Side-chain changes in a minibinder against a Crp/Fnr family regulator

The target was a Crp/Fnr family transcriptional regulator from Chloroflexota.

Target sequence: MAAQQGIHRPWDELERRGIMRRFVKGGIVYAPDEPAAELYLIKEGRVGLNLLSPEGRTLTVRVVKAGEIFGHAALLSDGAFDTFAQALRPTAVAAVRRDELEALMIARPALSLALMDDLGRHSQALSRRLENVAFKSVPARLAALLLELAQPSRGEETASTGRWTHQELADMINAYRETTTKVLNQFREAHLIDVDRGGVTLLDVSGLRKLAQH

Starting binder sequence: MDDEEELLRKMYDLERFEYRLYLEIEEANNNDDDDDDDERRELRRQVPRFVRIQQRIEREMARIRERDARRDR

This is the structural model for those sequences.
């Protein structure tokens, strides 16, 4: 996957200036309302950016993977985090303090532009998921998520999402785990996917794309 | 730099509002009574407006990227 080609070229300076921090599965990188003191580049692992509903349910609005950054509120002098960032796997990040980040952005305008561009892509991804939650059924949301996670090339009819728990998938589509499992079983019975220890394998990408549109 | 800070602040404020809207839609989706159908319709009307604002800010960011790329040459 292109995003997994090691550290992306625009992020090399973040990696060099960052301090290594490690988190066990379930470890919290930051919590809501904390001042945004650092920006993070994931070197290994995965981080979920989560909201907590008043009822205590976790809603995952973004999953960030190796080679990607998170903590964009640190780009502002007075930003605070609105999500809690939690390691979904054992995770290593390069943490760049805000004062060092500010100095780098001034010294390297190309880095500043790359960070703004990444924030724009992040915002677009959030808006697409919001539209899905607002207008799509749970099966359509799950089909769209599986396509997003597997990233099949145009014309490719099979692809794999990698390993995800049913609870993690449910949190990403704003559905109960039981409903998510039921829909996964329906997709398997319809021969749209196969499920094994390696994760979800898409067997009929065209069929899933049709489901995701409605 | 002041233009960039202003755009970053707009994106930050927009993201905070988007998270609030996300939570409201989640609550409406998980409540099955008829009163929630009207709430879902209102929230659905807000989503396209929100997306248009985000797209406008993204276009402003693109203009700054193009302008700054020209100055760096």
């Amino acid at each position: 996957m292109a995003a997994q080609q090691g550290i992306h070229r625009p992020w090399d300076e973040l990696e060099r200036r960052g301090i290594m921090r490690r988190f066990v599965k379930g470890g919290i990188v930051y919590a809501p309302d904390e001042p945004a003191a650092e920006l993070y580049l994931i070197k290994e692992g995965r981080v979920g950016l989560n909201l907590l509903s008043p009822e205590g349910r976790t809603l995952t609005v973004r999953v960030v993977k190796a080679g990607e950054i998170f903590g964009h509120a640190a780009l502002l002098s007075d930003g605070a985090f609105d999500t809690f960032a939690q390691a979904l796997r054992p995770t290593a990040v390069a943490a760049v303090r805000r004062d060092e980040l500010e100095a780098l952005m001034i010294a390297r305008p190309a880095l500043s532009l790359a960070l703004m561009d990444d924030l724009g892509r992040h915002s677009q991804a959030l808006s697409r998921r919001l539209e899905n939650v607002a207008f799509k059924s749970v099966p359509a949301r799950l089909a769209a998520l599986l396509l997003e996670l597997a990233q099949p090339s145009r014309g490719e009819e099979t692809a794999s999402t990698g390993r995800w728990t049913h609870q993690e998938l449910a949190d990403m589509i704003n559905a109960y785990r039981e409903t998510t499992t039921k829909v996964l079983n329906q997709f398997r019975e319809a021969h749209l996917i196969d499920v094994d220890r390696g994760g979800v394998t898409l067997l009929d990408v065209s069929g899933l794309r049709k489901l995701a549109q409605h | 730099m002041d233009d960039e800070e202003e755009l970053l602040r707009k994106m930050y404020d927009l993201e905070r509002f988007e998270y609030r809207l996300y939570l409201e839609i989640e609550e409406a989706n998980n409540n099955d009574d008829d009163d929630d159908d009207d709430e879902r319709r209102e929230l659905r009307r807000q989503v396209p407006r929100f997306v248009r604002i985000q797209q406008r800010i993204e276009r402003e960011m693109a203009r700054i990227r193009e302008r700054d790329a020209r100055r760096d040459r």

Every structure and effect on binding described here was predicted by computation, not measured.

Step 1 changed the binder's first helix with Tyr19→Gly and ranked lower than the starting design, the initial baseline. The tyrosine had rested against target Leu51, Val61, Asp82, Thr83 and Leu126, and without it the binder could not be placed reliably. Glycine probably left this largely nonpolar patch uncovered.

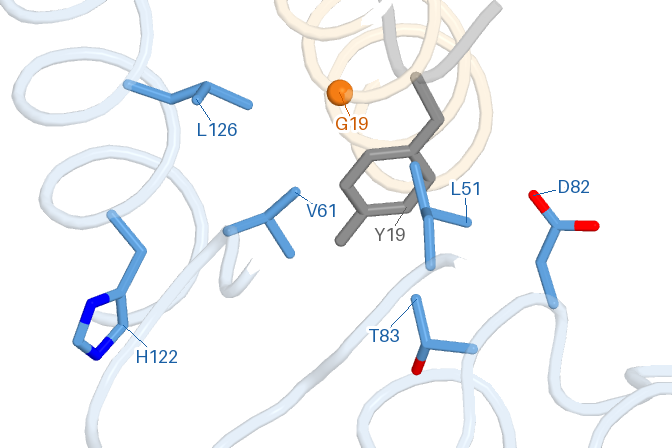
Tyr19→Gly near target Leu51, Val61 and Leu126, with the old side chain gray, the new residue orange and target residues blue. These views use one predicted model apiece and draw its polar contacts as dashes; the text goes by what most predictions agree on, which may be fewer bonds.

Step 2 combined Glu5→Phe with Leu21→Lys and ranked far lower, with no dependable binding position. Binder Glu5 had only grazed the target, whereas Leu21 lay against target Leu130. A charge beside that leucine was a plausible cause, although neither change was tested alone.

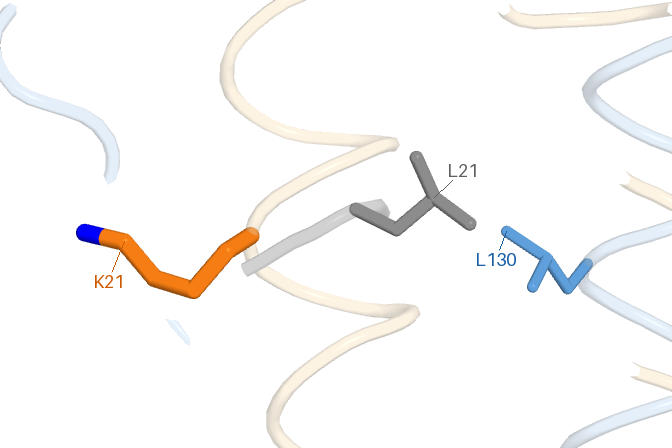
Leu21→Lys beside target Leu130, overlaid on the baseline pose.

With Tyr19→Asn, Asn30→Thr and Arg44→Phe, step 3 came out far behind in the prediction. No convincing complex formed. Binder Asn30 had been peripheral, but the changes also removed the Tyr19 ring and Arg44, which had touched target Phe135 and hydrogen-bonded to the Ala134 backbone. Their effects could not be separated.

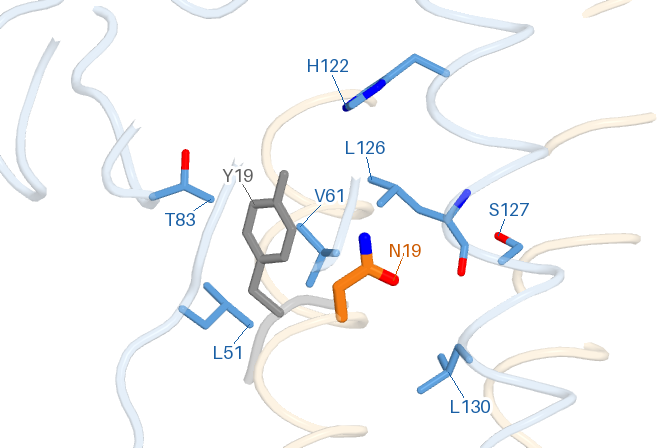
Tyr19→Asn near target Leu51, Val61 and Leu126, overlaid on the baseline pose.

Step 4, Tyr22→Asn with Glu26→Ser, was predicted to weaken binding greatly. Binder Tyr22 had covered target Leu51, Leu59, Val61, Leu130 and Val133, while Glu26 formed a salt bridge with target Arg57. The smaller polar replacements presumably filled neither role, and the binder's placement became uncertain.

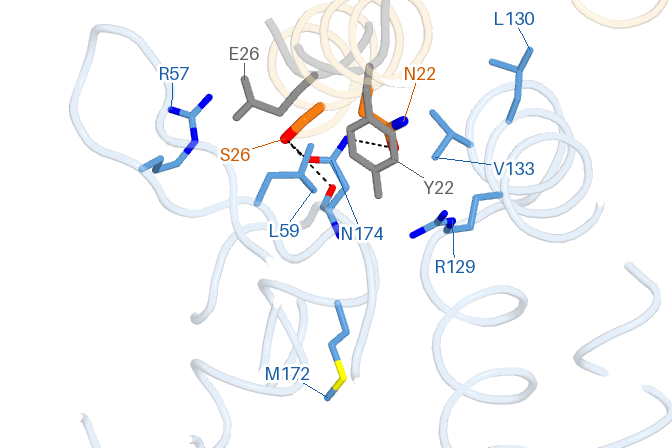
Tyr22→Asn and Glu26→Ser near target Arg57, Leu59 and Val133.

Leu21→Pro and Tyr22→Phe, in step 5, ranked far lower and gave no trustworthy arrangement. Both original residues had contacted target Leu130. Phenylalanine retains the aromatic ring, so helix disruption by proline seemed the likelier cause, though the lost hydroxyl may also have mattered.

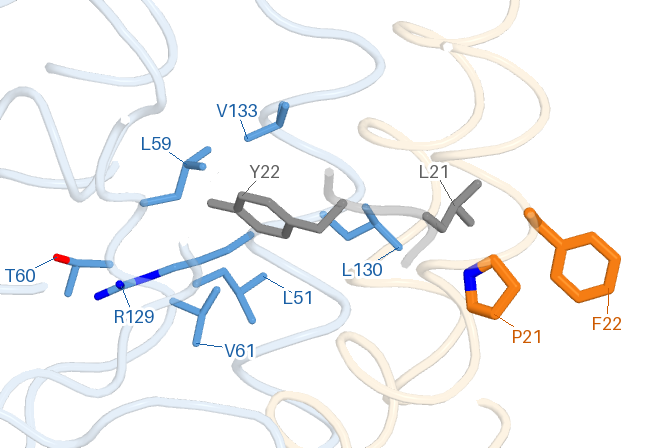
Leu21→Pro and Tyr22→Phe near target Leu59, Leu130 and Val133, overlaid on the baseline pose.

Step 6 made the single change Glu18→Asp, and predicted affinity was far lower. The glutamate had lain along target Leu126 and Leu130 and hydrogen-bonded to Ser127. Aspartate keeps the charge but is one methylene shorter, so the loss of a well-defined complex suggested that reach mattered here.

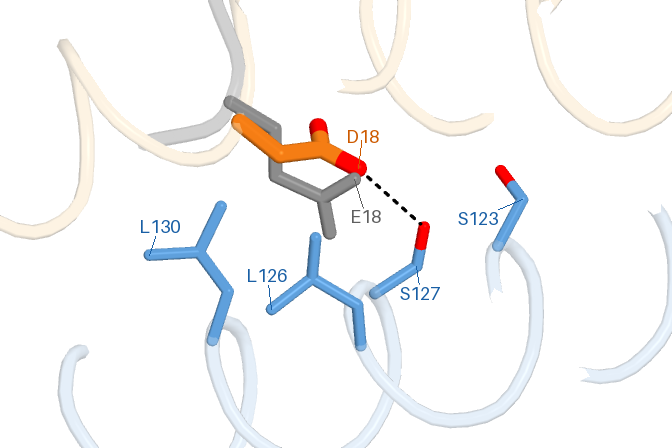
Glu18→Asp near target Leu126, Ser127 and Leu130.

Step 7 paired Tyr12→Leu with Asp68→Trp, and the modelled interface improved. Binder Leu12 gave up a hydrogen bond to the target's Ala80 backbone, but kept contact with Ala73 and Leu76 and added His72 and Leu119. On the binder's second helix, Trp68 retained target Leu113 and also reached Pro109. Better nonpolar coverage at either site could explain the gain. Both changes entered the baseline.

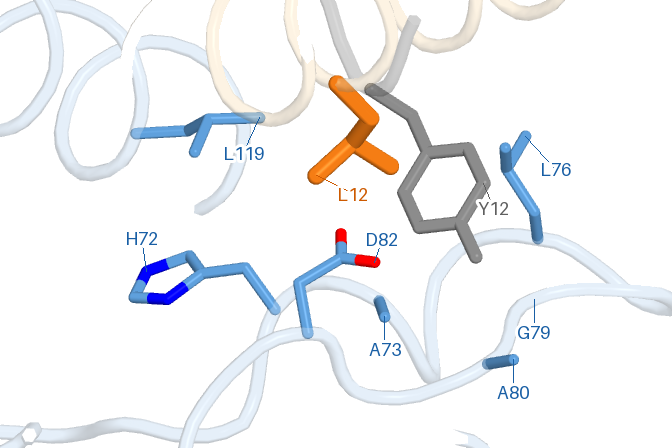
Tyr12→Leu near target His72, Ala73, Leu76 and Leu119.

Gln54→Leu ranked lower than this new baseline in step 8. The glutamine had sat against target Ser123 and Gln124, whereas leucine only brushed Ser127, and binder Glu18 lost contact with target Leu130. This polar stretch of the target helix appeared to suit a polar partner.

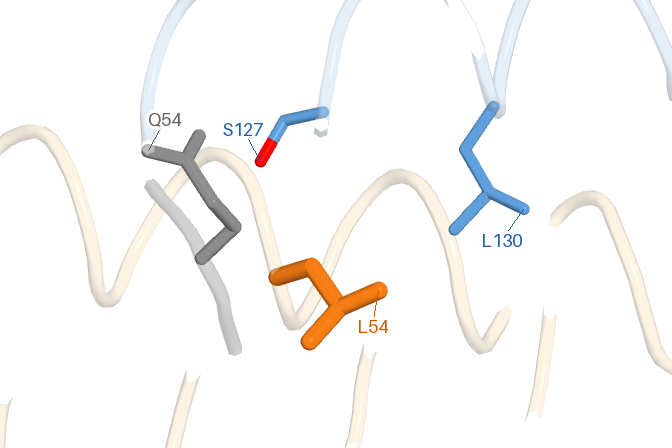
Gln54→Leu near target Ser127 and Leu130, with the earlier binder overlaid on the new pose.

In step 9, Met11→Lys and Arg65→Ala came out behind in the prediction. Binder Lys11 exchanged contact with target Leu119 for a hydrogen bond to Ser123. Binder Ala65 touched target Leu113 and Met116 but gave up the salt bridge to Asp117. The new contacts apparently did not repay these losses.

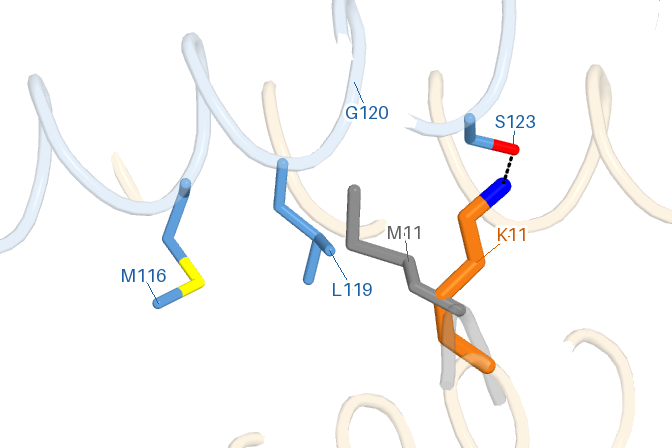
Met11→Lys near target Leu119 and Ser123.

Step 10 brought together Glu18→Asp, Val51→His and Arg65→Asn and ranked far lower, leaving the binding position unresolved. Binder Val51 had contacted target Glu131, and Arg65 had paired with target Asp117. Given step 6, the aspartate alone may have been enough to cause the drop.

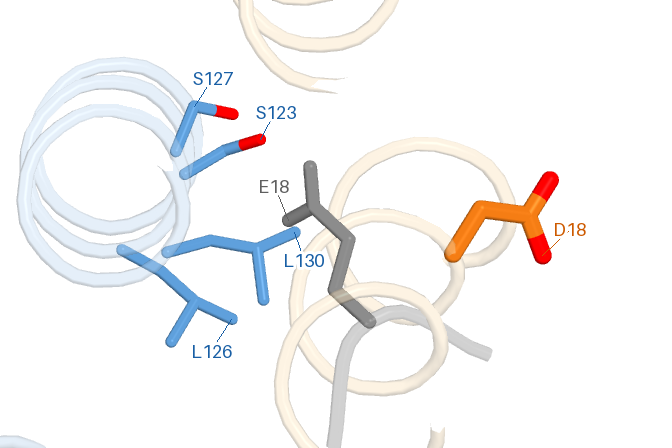
Glu18→Asp near target Leu126, Ser127 and Leu130, overlaid on the baseline pose.

Predicted affinity was essentially unchanged by Arg9→Phe in step 11. Phenylalanine kept the contact with target Leu76 but lost the salt bridge to Asp78, suggesting that this charge pair on a target loop was replaceable. The baseline retained arginine.

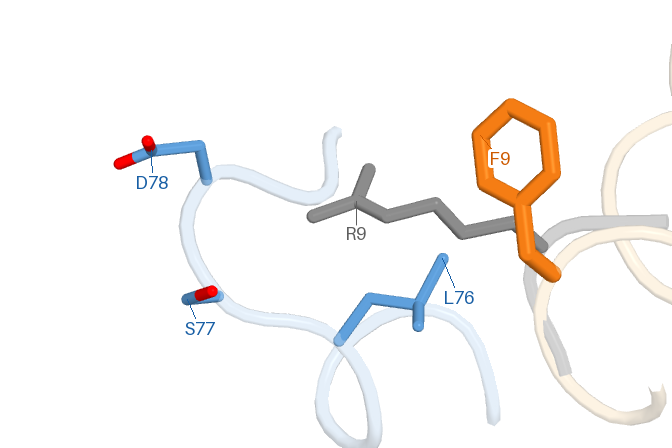
Arg9→Phe near target Leu76, Ser77 and Asp78.

Step 12 introduced Leu14→Ala, Glu26→Gln and Arg65→Glu, and the modelled interface deteriorated sharply, with no reliable placement. Binder Leu14 had made little contact. The other changes removed the charge partners of target Arg57 and Asp117, and the new glutamate may also have repelled Asp117.

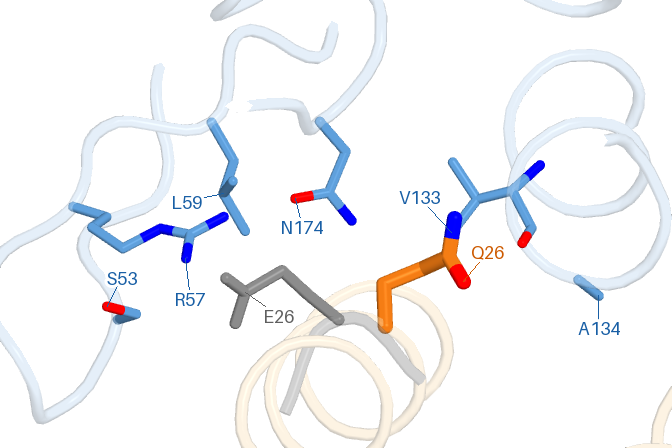
Glu26→Gln near target Arg57, Leu59 and Asn174, overlaid on the baseline pose.

Val47→Arg, in step 13, was predicted to weaken binding. Valine had nestled among target Leu130, Glu131, Ala134 and Phe135. Arginine formed a salt bridge with Glu131 but left the others, implying that a compact nonpolar fit was worth more than the charge pair.

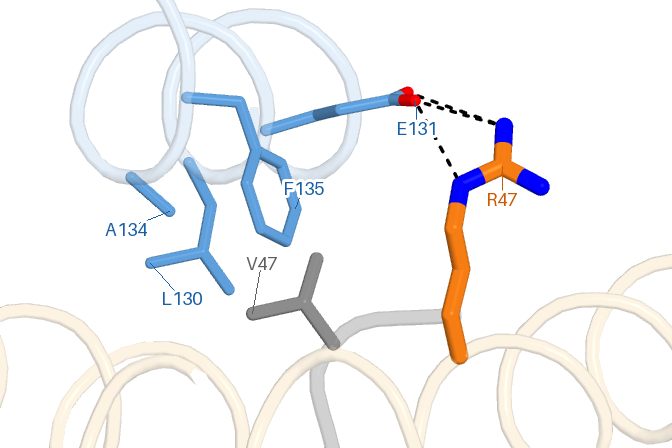
Val47→Arg near target Leu130, Glu131, Ala134 and Phe135.

Step 14 reversed a charge with Glu26→Lys and ranked lower. Lysine still touched target Leu59 and Asn174 and removed the like-charge approach to Glu55. However, it placed a positive charge beside target Arg57, the former salt-bridge partner, which probably outweighed that relief.

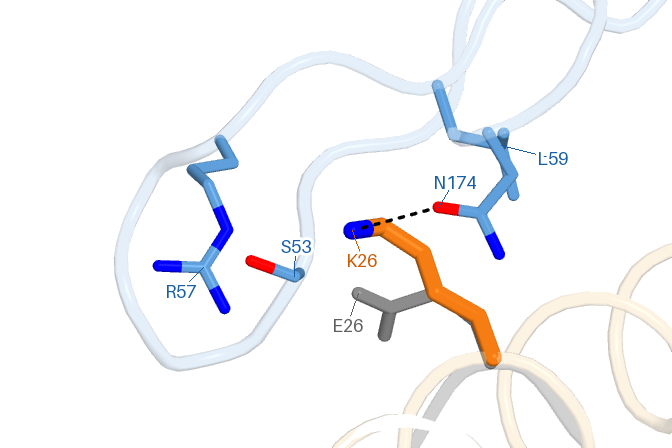
Glu26→Lys near target Arg57, Leu59 and Asn174.

Step 15 combined Glu15→Asp, Glu18→Met and Arg44→Gln and came out ahead in the prediction. Binder Glu15 had made only marginal contact in the baseline, whereas Asp15 hydrogen-bonded to target Ser123 and touched Leu126. Binder Met18 lay along target Leu126, Ser127 and Leu130 without the former hydrogen bond, consistent with length mattering more than charge. Binder Gln44 preserved the bond to the target's Ala134 backbone. All three were carried forward, with their individual contributions unknown.

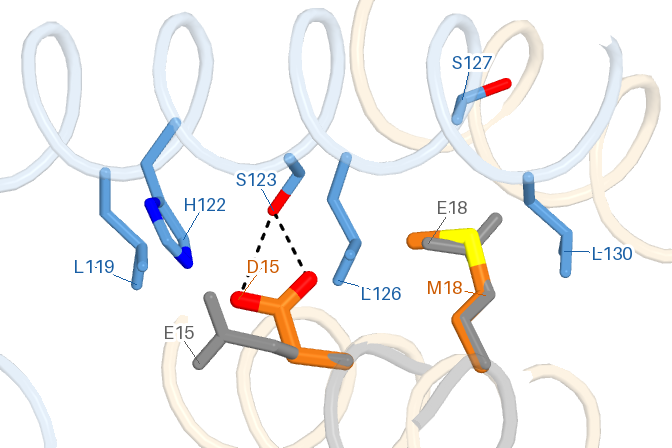
Glu18→Met and Glu15→Asp near target Ser123, Leu126, Ser127 and Leu130.

Against that baseline, Arg9→Tyr, Arg16→Leu and Val47→Ile ranked far lower in step 16. Salt bridges to target Asp78 and Asp82 disappeared, although binder Tyr9 hydrogen-bonded to the former, and Ile47 lost contact with target Glu131. Since position 9 had tolerated an aromatic ring, the other changes were the likelier causes, but the contacts did not clearly explain so large a drop.

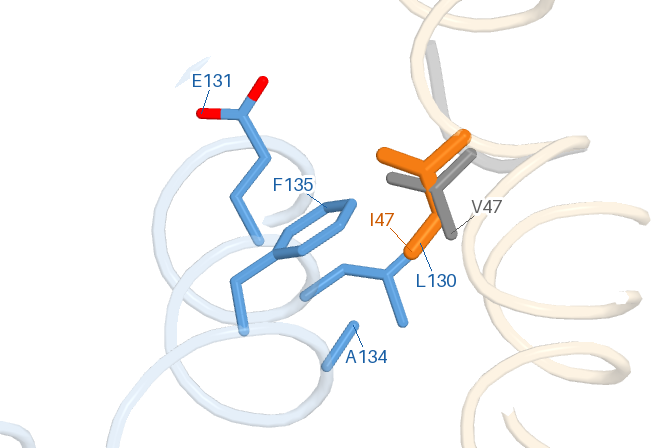
Val47→Ile near target Leu130, Glu131 and Phe135.

With Val47→Tyr and Glu58→Asn in step 17, predicted affinity was lower. The tyrosine hydrogen-bonded to target Ser127 but lost Leu130, and binder Val51 parted from target Glu131, as in step 13. Binder Asn58 made no lasting contact. The result again hinted that position 47 suited a small side chain.

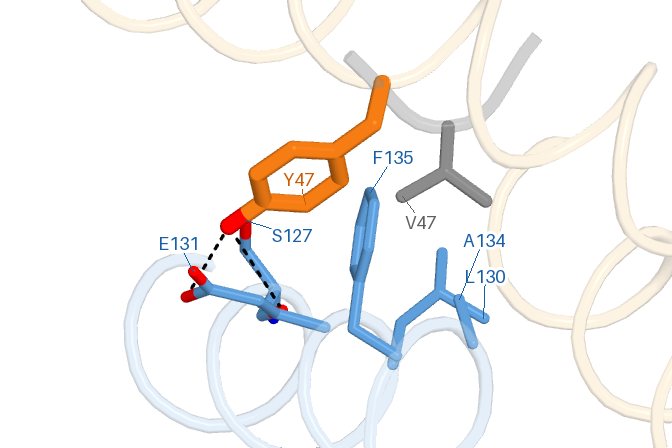
Val47→Tyr near target Ser127, Leu130, Glu131 and Phe135.

Step 18, Glu58→Met, was predicted to strengthen binding. Glutamate had scarcely reached target Gly120, whereas methionine settled against it, plausibly covering the helix surface that glycine leaves open. Binder Gln54 also gained hydrogen bonds to target Ser127 and the Ser123 backbone, although binder Glu4 and Leu7 lost contact with target Met116. The change was kept.

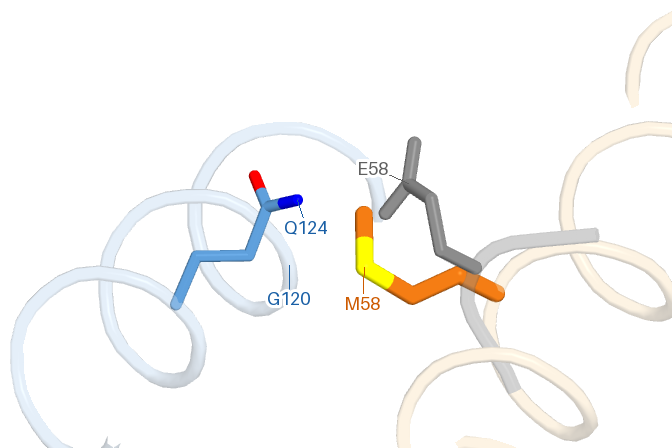
Glu58→Met near target Gly120 and Gln124.

The best design thus carried Tyr12→Leu, Glu15→Asp, Glu18→Met, Arg44→Gln, Glu58→Met and Asp68→Trp. It ranked far higher than the start, and its interface was predicted with confidence.

Final binder sequence: MDDEEELLRKMLDLDRFMYRLYLEIEEANNNDDDDDDDERRELQRQVPRFVRIQQRIMREMARIRERWARRDR

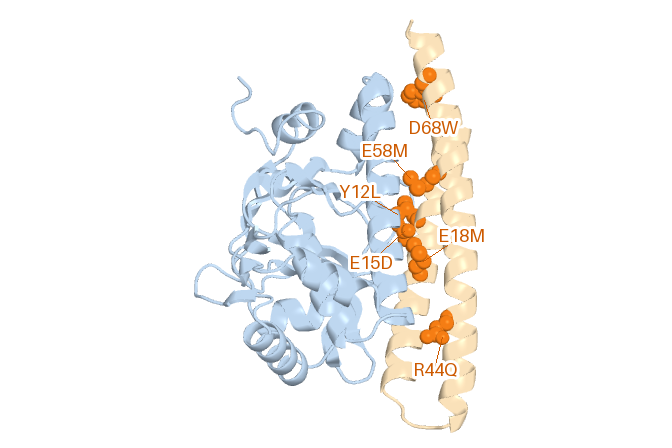
The whole final complex, with the target pale blue, the binder pale orange and side chains that differ from the start as orange spheres.

Overall, the predictions favored a binder whose two helices covered the target helix from Leu113 to Phe135 and the adjoining strand residues Leu51 and Val61. On the binder's first helix, this meant aromatic rings at 19 and 22, nonpolar side chains at 11, 12 and 21, and a long side chain such as methionine at 18. On the second, it meant compact valine at 47, methionine at 58 and tryptophan at 68. The favored polar contacts joined binder Asp15 to target Ser123, Gln54 to target Ser123 and Ser127, and Gln44 to the target's Ala134 backbone, with salt bridges from binder Arg16, Glu26 and Arg65 to target Asp82, Arg57 and Asp117, respectively.

Single changes supported the preferences at binder positions 18, 19, 26, 47, 54 and 58, while the rest came from combined changes and were less certain. The predictions argued against shortening 18, removing the ring at 19, a positive charge at 26, bulk at 47 and leucine at 54, and more tentatively against charge or proline at 21.